# Side-chain preferences of a minibinder against ribosomal RNA small subunit methyltransferase G

The target is bacterial ribosomal RNA small subunit methyltransferase G: MFHVKHFNIPDEKIKRIEEYVSELLRWNRRINLIGRDDEDWVWDFLVYPICLLSLKIRTGTLLDLGAGSGVGGFVLKIINEELNVTMAERREKKCVFLRHIKTKLGIDVDIYCGDVREGDFTGFDYLLLRGVRLQPWHKGIARYIIYFSDIEGEWRIKEVIKWKKGKIRIIEGIE

The starting minibinder is: VPPSDYPLPSDPAERAAYFRELDREFDRLDAAGPSGSGAELSELTQIEAALTLARHRELRERNARNPRGRPLQ

Backbone model:
Amino acid sequence: MFHVKHFNIPDEKIKRIEEYVSELLRWNRRINLIGRDDEDWVWDFLVYPICLLSLKIRTGTLLDLGAGSGVGGFVLKIINEELNVTMAERREKKCVFLRHIKTKLGIDVDIYCGDVREGDFTGFDYLLLRGVRLQPWHKGIARYIIYFSDIEGEWRIKEVIKWKKGKIRIIEGIE
Amino acid sequence: VPPSDYPLPSDPAERAAYFRELDREFDRLDAAGPSGSGAELSELTQIEAALTLARHRELRERNARNPRGRPLQ
């Protein structure tokens, strides 16, 4: 909680993020969602950079591709309720967790349990990639790609957001 | 059969009722925790994926009628 105080997030939304983190850690003991059992790490490494993104991503449509624990999509949606969030995940156990969070916490997101290439998933404003390697086929899905790792290949970087533990790259996703 | 091949109710009220029914079914399964009924969960998950794709297609069509994209803010 104190990790994100300076973002001016309303207390009721902070409480919802706290509830999400509590459920994530509880489920992580059963179905290894995040590889660590450390609440401070979750806040400092997983939640904090999403709070930075929330200052720029306020409305529109977002695909959280390979959503995993759902930290990106869920936290953005809690903070920016006008954002339309679709969460795509291929692993059934992870999809079960995402559904559990959606229903228990009343977070209005859409869940696609499957491979997005088998569907017609284009026309998004934002593609969120965290823990998924940037690939050429990701081009054309969204206007902007939000990427957390080093870039391989030819991509046009619009912006780099630096923070204590890494970089967030905002990439042109159409061309 | 791929999710894109399942038709959705064309009437908005029928679609809304179907989404509410889907949410109730998943709430029931979620009460059992992560290891709920696999066959029943798989069926509901396939239906949810089809509805998610259909909602995305509707939203994309709606956004295409308003061609101004949403800027990065």
């Amino acid at each position: 909680m104190f990790h994100v105080k300076h973002f001016n997030i309303p207390d009721e939304k902070i409480k919802r993020i706290e509830e999400y983190v509590s459920e994530l850690l509880r489920w992580n003991r059963r179905i290894n969602l995040i590889g660590r059992d450390d609440e401070d790490w979750v806040w400092d490494f997983l939640v904090y950079p999403i709070c930075l993104l929330s200052l720029k991503i306020r409305t529109g449509t977002l695909l959280d591709l390979g959503a995993g624990s759902g930290v990106g999509g869920f936290v953005l949606k809690i903070i920016n309720e006008e954002l339309n969030v679709t969460m795509a995940e291929r692993r059934e156990k992870k999809c079960v967790f995402l559904r559990h969070i959606k229903t228990k916490l009343g977070i209005d997101v859409d869940i696609y349990c499957g491979d997005v290439r088998e569907g017609d998933f284009t026309g998004f404003d934002y593609l969120l990639l965290r823990g998924v390697r940037l690939q050429p086929w990701h081009k054309g899905i969204a206007r902007y790609i939000i990427y957390f790792s080093d870039i391989e290949g030819e991509w046009r970087i619009k912006e780099v957001i630096k923070w204590k533990k890494g970089k967030i790259r905002i990439i042109e996703g159409i061309e | 059969v791929p999710p894109s091949d399942y038709p959705l109710p064309s009437d908005p009220a029928e679609r809304a009722a179907y989404f509410r029914e889907l949410d109730r079914e998943f709430d029931r399964l979620d009460a059992a925790g992560p290891s709920g009924s696999g066959a029943e969960l798989s069926e509901l998950t396939q239906i949810e994926a089809a509805l998610t794709l259909a909602r995305h297609r509707e939203l994309r069509e709606r956004n295409a009628r308003n061609p101004r994209g949403r800027p990065l803010q």

All structures and binding outcomes here are computed predictions, with no measurements behind them.

## 1. Positions 34, 59 and 64

The first candidate swaps P to E at position 34, L to Y at 59 and A to R at 64. Of these binder residues, only L59 has steady partners, target T61 and N84. The variant is predicted to bind far less tightly than the start and is dropped. It yields no reliable pose to explain why.

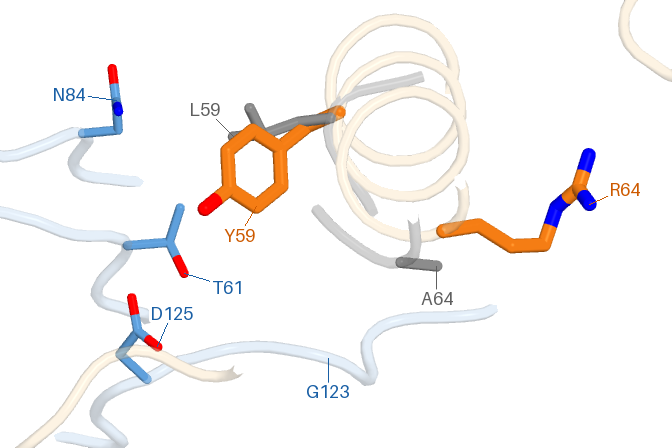
L to Y at position 59 and A to R at 64, with old side chains gray, new ones orange and target T61, N84, G123 and D125 blue. Only one of the repeated predictions is pictured each time, with dashes for its possible hydrogen bonds; the text follows the consensus of the predictions, so the two can differ.

## 2. Positions 41, 49 and 59

Helix 2 takes L to F at position 41, A to N at 49 and L to Y at 59, replacing residues that touch target V96, Y112 and the T61/N84 pair, respectively. Predicted binding is tighter, making this the running best.

In a shifted pose, F41 meets target E92, C113 and G114, while N49 hydrogen-bonds to the target's C113 backbone and Y59 to its N84. Combining packing with hydrogen bonds plausibly helps, although no swap is isolated.

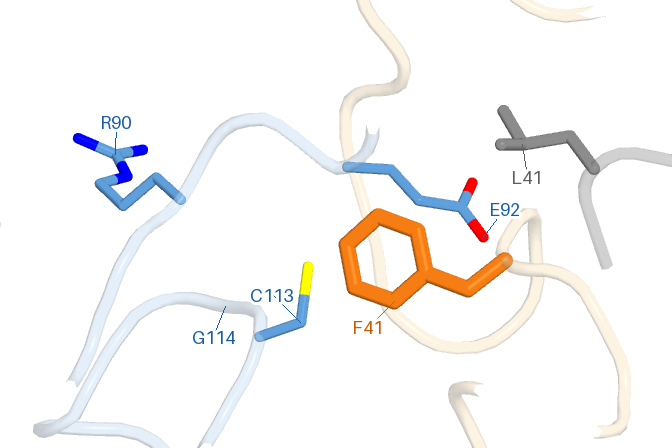
L to F at position 41 near target E92, C113 and G114, with the old binder laid onto the new pose.

## 3. Positions 41 and 44

F to Y at position 41 alters the ring against target E92, C113 and G114, and L to I at 44 alters a contact with target R99. Together they make modelled binding far weaker and are discarded. Y41 adds a hydrogen bond to the target's R90 backbone, but I44 only grazes R99. Lost packing, or the cost of desolvating a hydroxyl, may outweigh that bond.

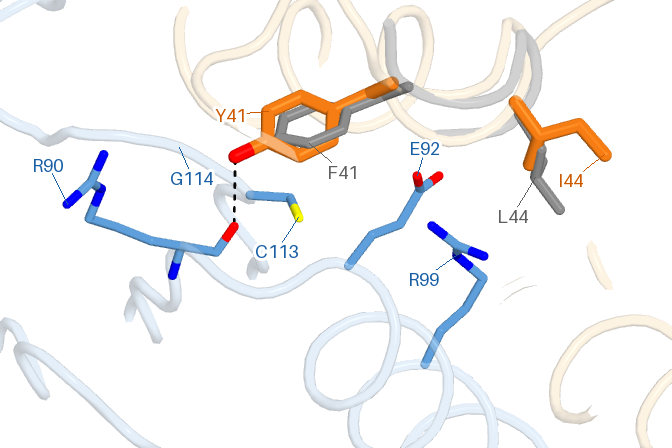
F to Y at position 41 and L to I at 44, near target R90, E92 and R99.

## 4. Positions 19 and 53

This candidate swaps F to R at position 19, against target H100, and L to I at 53, against target Y112 and F121. Grafting both onto the running best improves its predicted grip, and both are kept.

I53 retains those partners, while R19 forms a salt bridge with target D110 despite nearby K102. The pose shifts, bringing binder D23 and F26 onto target R99, so helix 1 may be better seated.

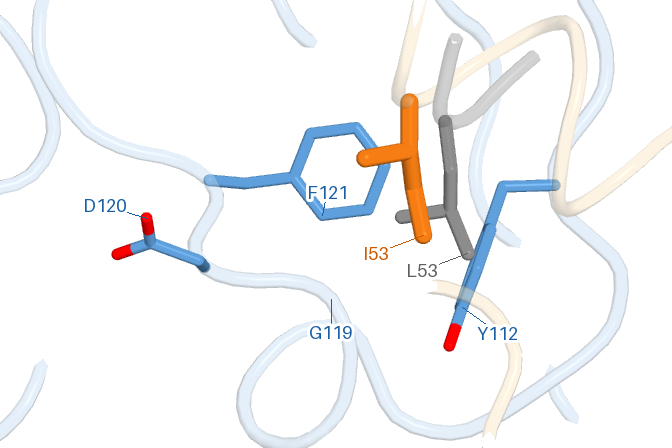
L to I at position 53, beside target Y112 and F121.

## 5. Positions 26 and 59

F to Q at position 26 and Y to L at 59 replace rings lying on target R99 and on T61 and N84, respectively. The variant is expected to bind less tightly and is set aside. Both new residues still pack, but the hydrogen bond from position 59 disappears, as does binder D23's salt bridge to R99. Either loss could matter.

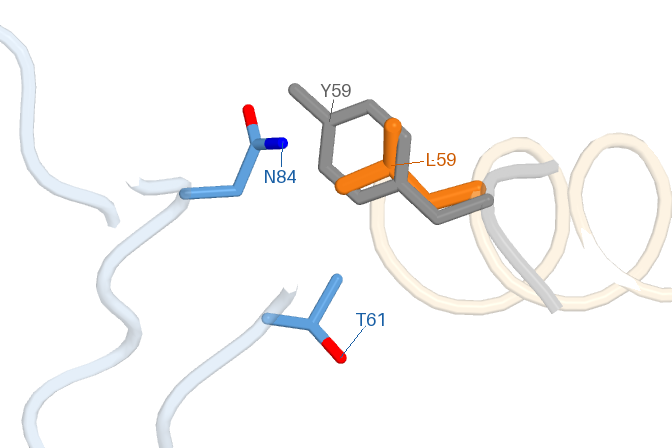
Y to L at position 59, beside target T61 and N84.

## 6. Positions 30 and 48

The swaps are D to E at position 30, which hydrogen-bonds to target H100, and E to D at 48, which pairs with target R99. Predicted binding is about level with the running best, which stays. Both interactions survive, suggesting that either acid length serves.

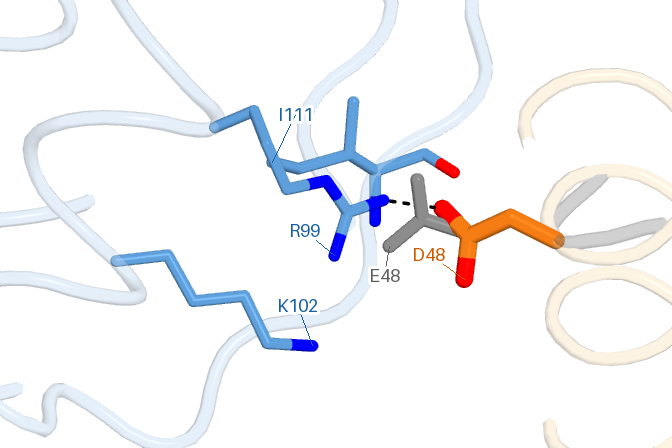
E to D at position 48, near target R99, K102 and I111.

## 7. Positions 34 and 53

P to E at position 34 changes a loop residue without steady contacts, and I to L at 53 restores leucine against target Y112 and F121. The pair makes computed binding stronger and is carried forward. E34 remains unengaged, but L53 also reaches target G119, and binder S35 settles on target V96. A better leucine fit or a repositioned loop could be responsible.

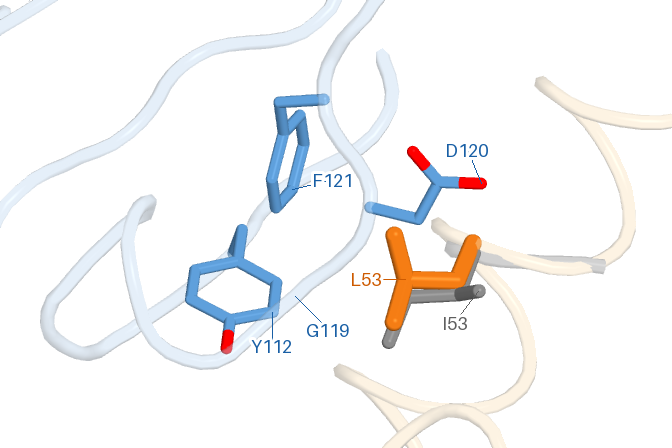
I to L at position 53, beside target Y112, G119 and F121.

## 8. Positions 49 and 69

N to Y at position 49 replaces the amide bonded to the target's C113 backbone, while G to E at 69 alters an unengaged loop residue. Introducing both greatly loosens the predicted grip, so neither stays. E69 finds no partner, and Y49 leaves C113 to bond with the target's D120 backbone, apparently a poor substitute.

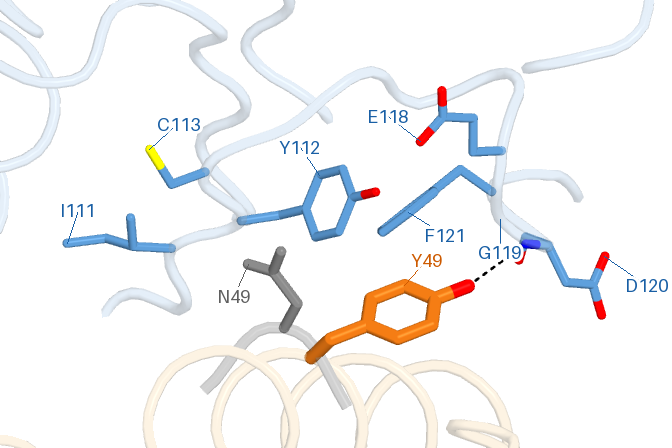
N to Y at position 49, near target Y112, C113, D120 and F121.

## 9. Positions 23, 49 and 59

This candidate combines D to E at position 23, currently without a steady partner, with N to A at 49 and Y to E at 59, which hydrogen-bond to target C113 and N84. It is predicted to bind far less tightly and is dropped. No dependable pose emerges, so blaming the removal of both bonding groups remains conjecture.

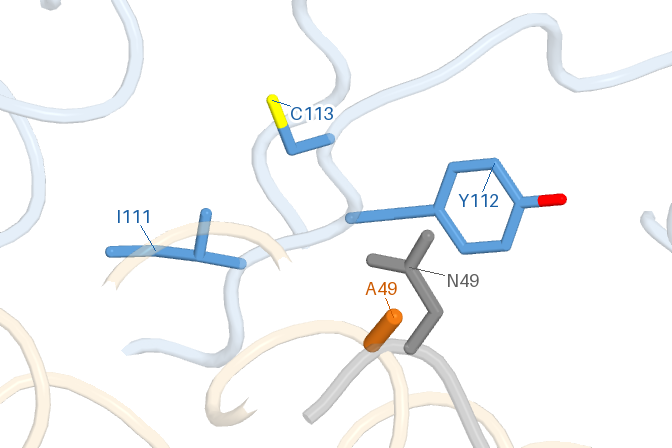
N to A at position 49 near target Y112 and C113, with the variant laid onto the earlier pose.

## 10. Positions 22, 55 and 72

The swaps are L to K at position 22, R to K at 55 and L to V at 72. L22 has no steady contact, R55 bridges target D108 and D110, and L72 rests on target K56, Y126 and I170. Modelled binding is looser, and the running best stands.

K55 keeps only D110, and neither K22 nor V72 engages. Arginine's broad charged group and leucine's reach may both matter, although binder Y59 also loses target N84.

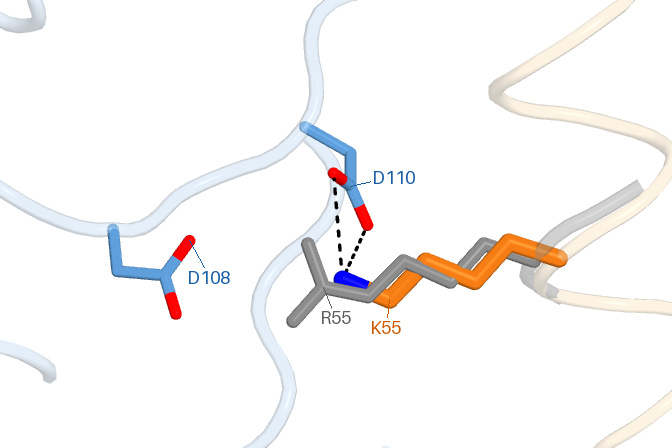
R to K at position 55, beside target D108 and D110.

## 11. Positions 53 and 56

L to R at position 53 accompanies H to Q at 56. The leucine touches target Y112, G119 and F121, while the histidine touches target F124 and bonds to the T122 backbone. These swaps make predicted binding far weaker and are rejected. Q56 still packs but lacks that bond, and R53 places a charge against two aromatic rings. Both are plausible costs.

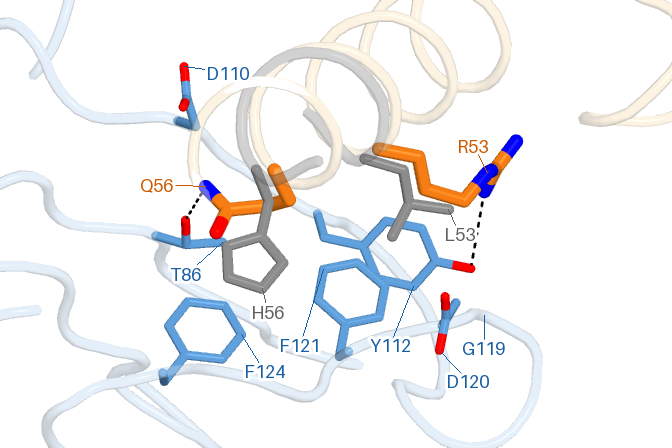
L to R at position 53 and H to Q at 56, near target Y112, F121 and F124.

## 12. Positions 49 and 53

N to D at position 49 and L to Q at 53 alter neighbours on target Y112. Grafting them onto the running best loosens its modelled grip, and neither is retained. D49 keeps the bond to target C113, while Q53 leaves Y112 and bonds to the target's D120 backbone. Greater polarity probably suits this aromatic patch poorly.

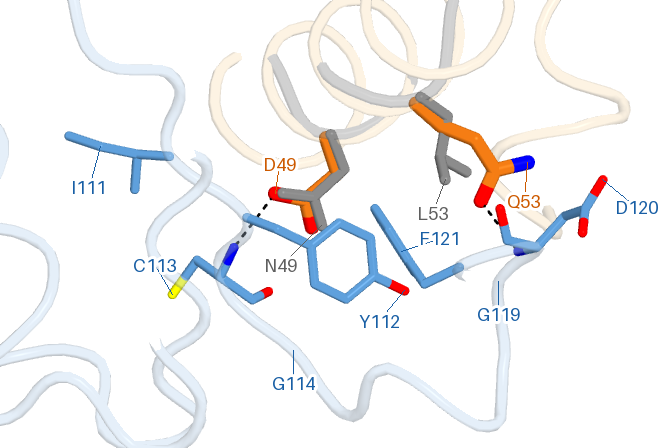
N to D at position 49 and L to Q at 53, near target Y112, C113 and D120.

## 13. Positions 36 and 53

G to A at position 36 changes a loop residue brushing target E92 and V96, and L to A at 53 shortens the side chain on target Y112, G119 and F121. The variant is predicted to bind less tightly and is discarded. A36 makes no steady contact and A53 scarcely reaches F121, suggesting lost hydrophobic packing.

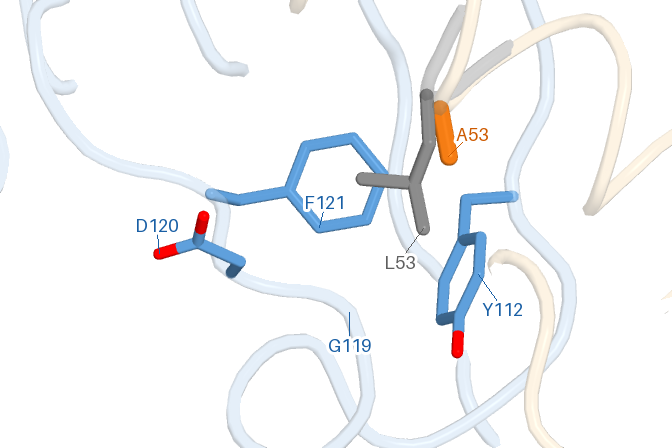
L to A at position 53, beside target Y112, G119 and F121.

## 14. Positions 19 and 53

L to A at position 53 recurs on the same patch, now with R to F at 19, which removes a positive charge near target R99 and K102. Expected binding is far looser, leaving the running best unchanged. The pose shifts, F19 finds no partner and A53 again only skims target F121. The steeper decline than in the previous candidate hints that R19 helps, though its contacts do not explain how.

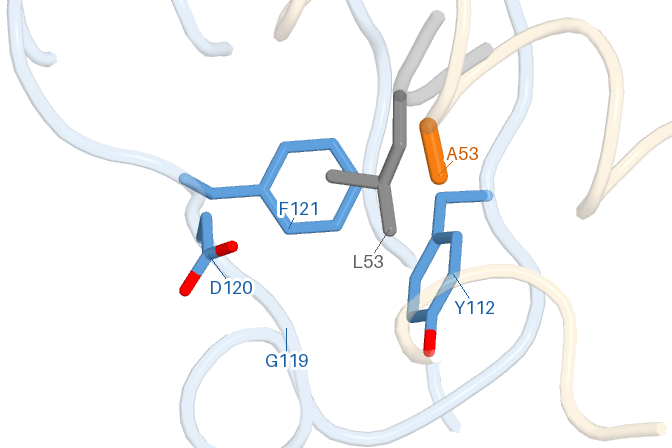
L to A at position 53, near target Y112, D120 and F121.

## 15. Position 48

E to R at position 48 reverses the charge of a residue that pairs with target R99 and touches I111. This swap makes predicted binding stronger and is kept. R48 forms a salt bridge with target D110 despite nearby K102. Binder R19 no longer crowds the target's positive charges, and binder D27 bonds to target T103, so the benefit may involve a wider polar rearrangement.

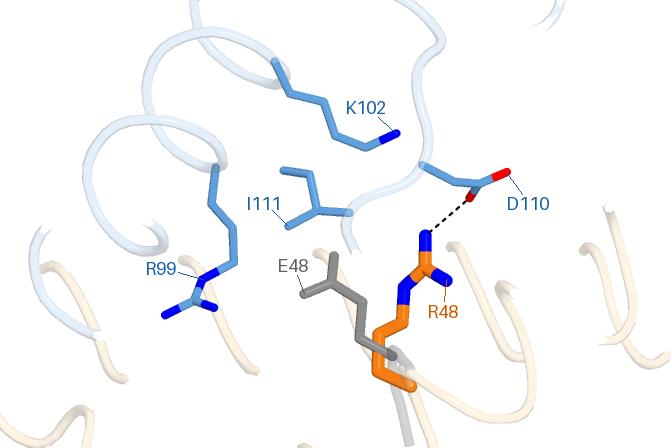
E to R at position 48, near target R99, K102 and D110.

## What the target wants

Candidate 15 is the overall best, predicted to bind far more tightly than the start. It carries the new residues R19, E34, F41, R48, N49 and Y59: VPPSDYPLPSDPAERAAYRRELDREFDRLDAAGESGSGAEFSELTQIRNALTLARHREYRERNARNPRGRPLQ

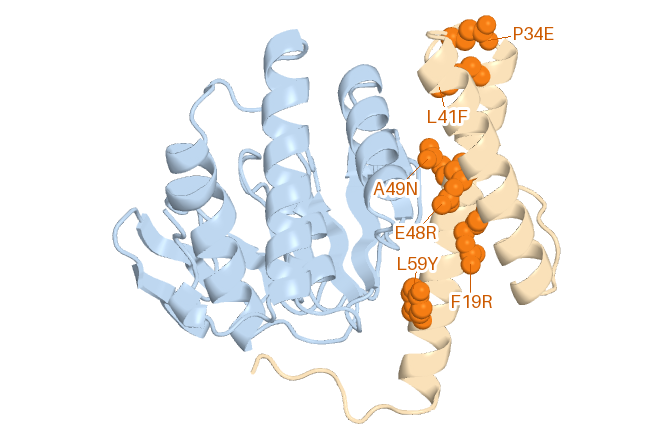
The final complex, with the target pale blue, the binder pale orange and side chains differing from the start as orange spheres.

The predictions favor an interface carried by binder helix 2, although most swaps were assessed in groups. Hydrophobic F41 lies against target E92, and L53 against target Y112 and F121. Binder N49, H56 and Y59 combine packing with hydrogen bonds to target C113, T122 and N84. Arginines at 48 and 55 engage target D110, with R55 also reaching D108. On the flanks, binder F26 and L72 supply bulky nonpolar contacts, while acids at 23 and 30 meet target K102 and R99.

The predictions disfavor candidates with a small, polar or charged residue at 53, a replacement for asparagine at 49, or shorter side chains at 55, 59 and 72. They also caution against giving up packing for an extra hydrogen bond.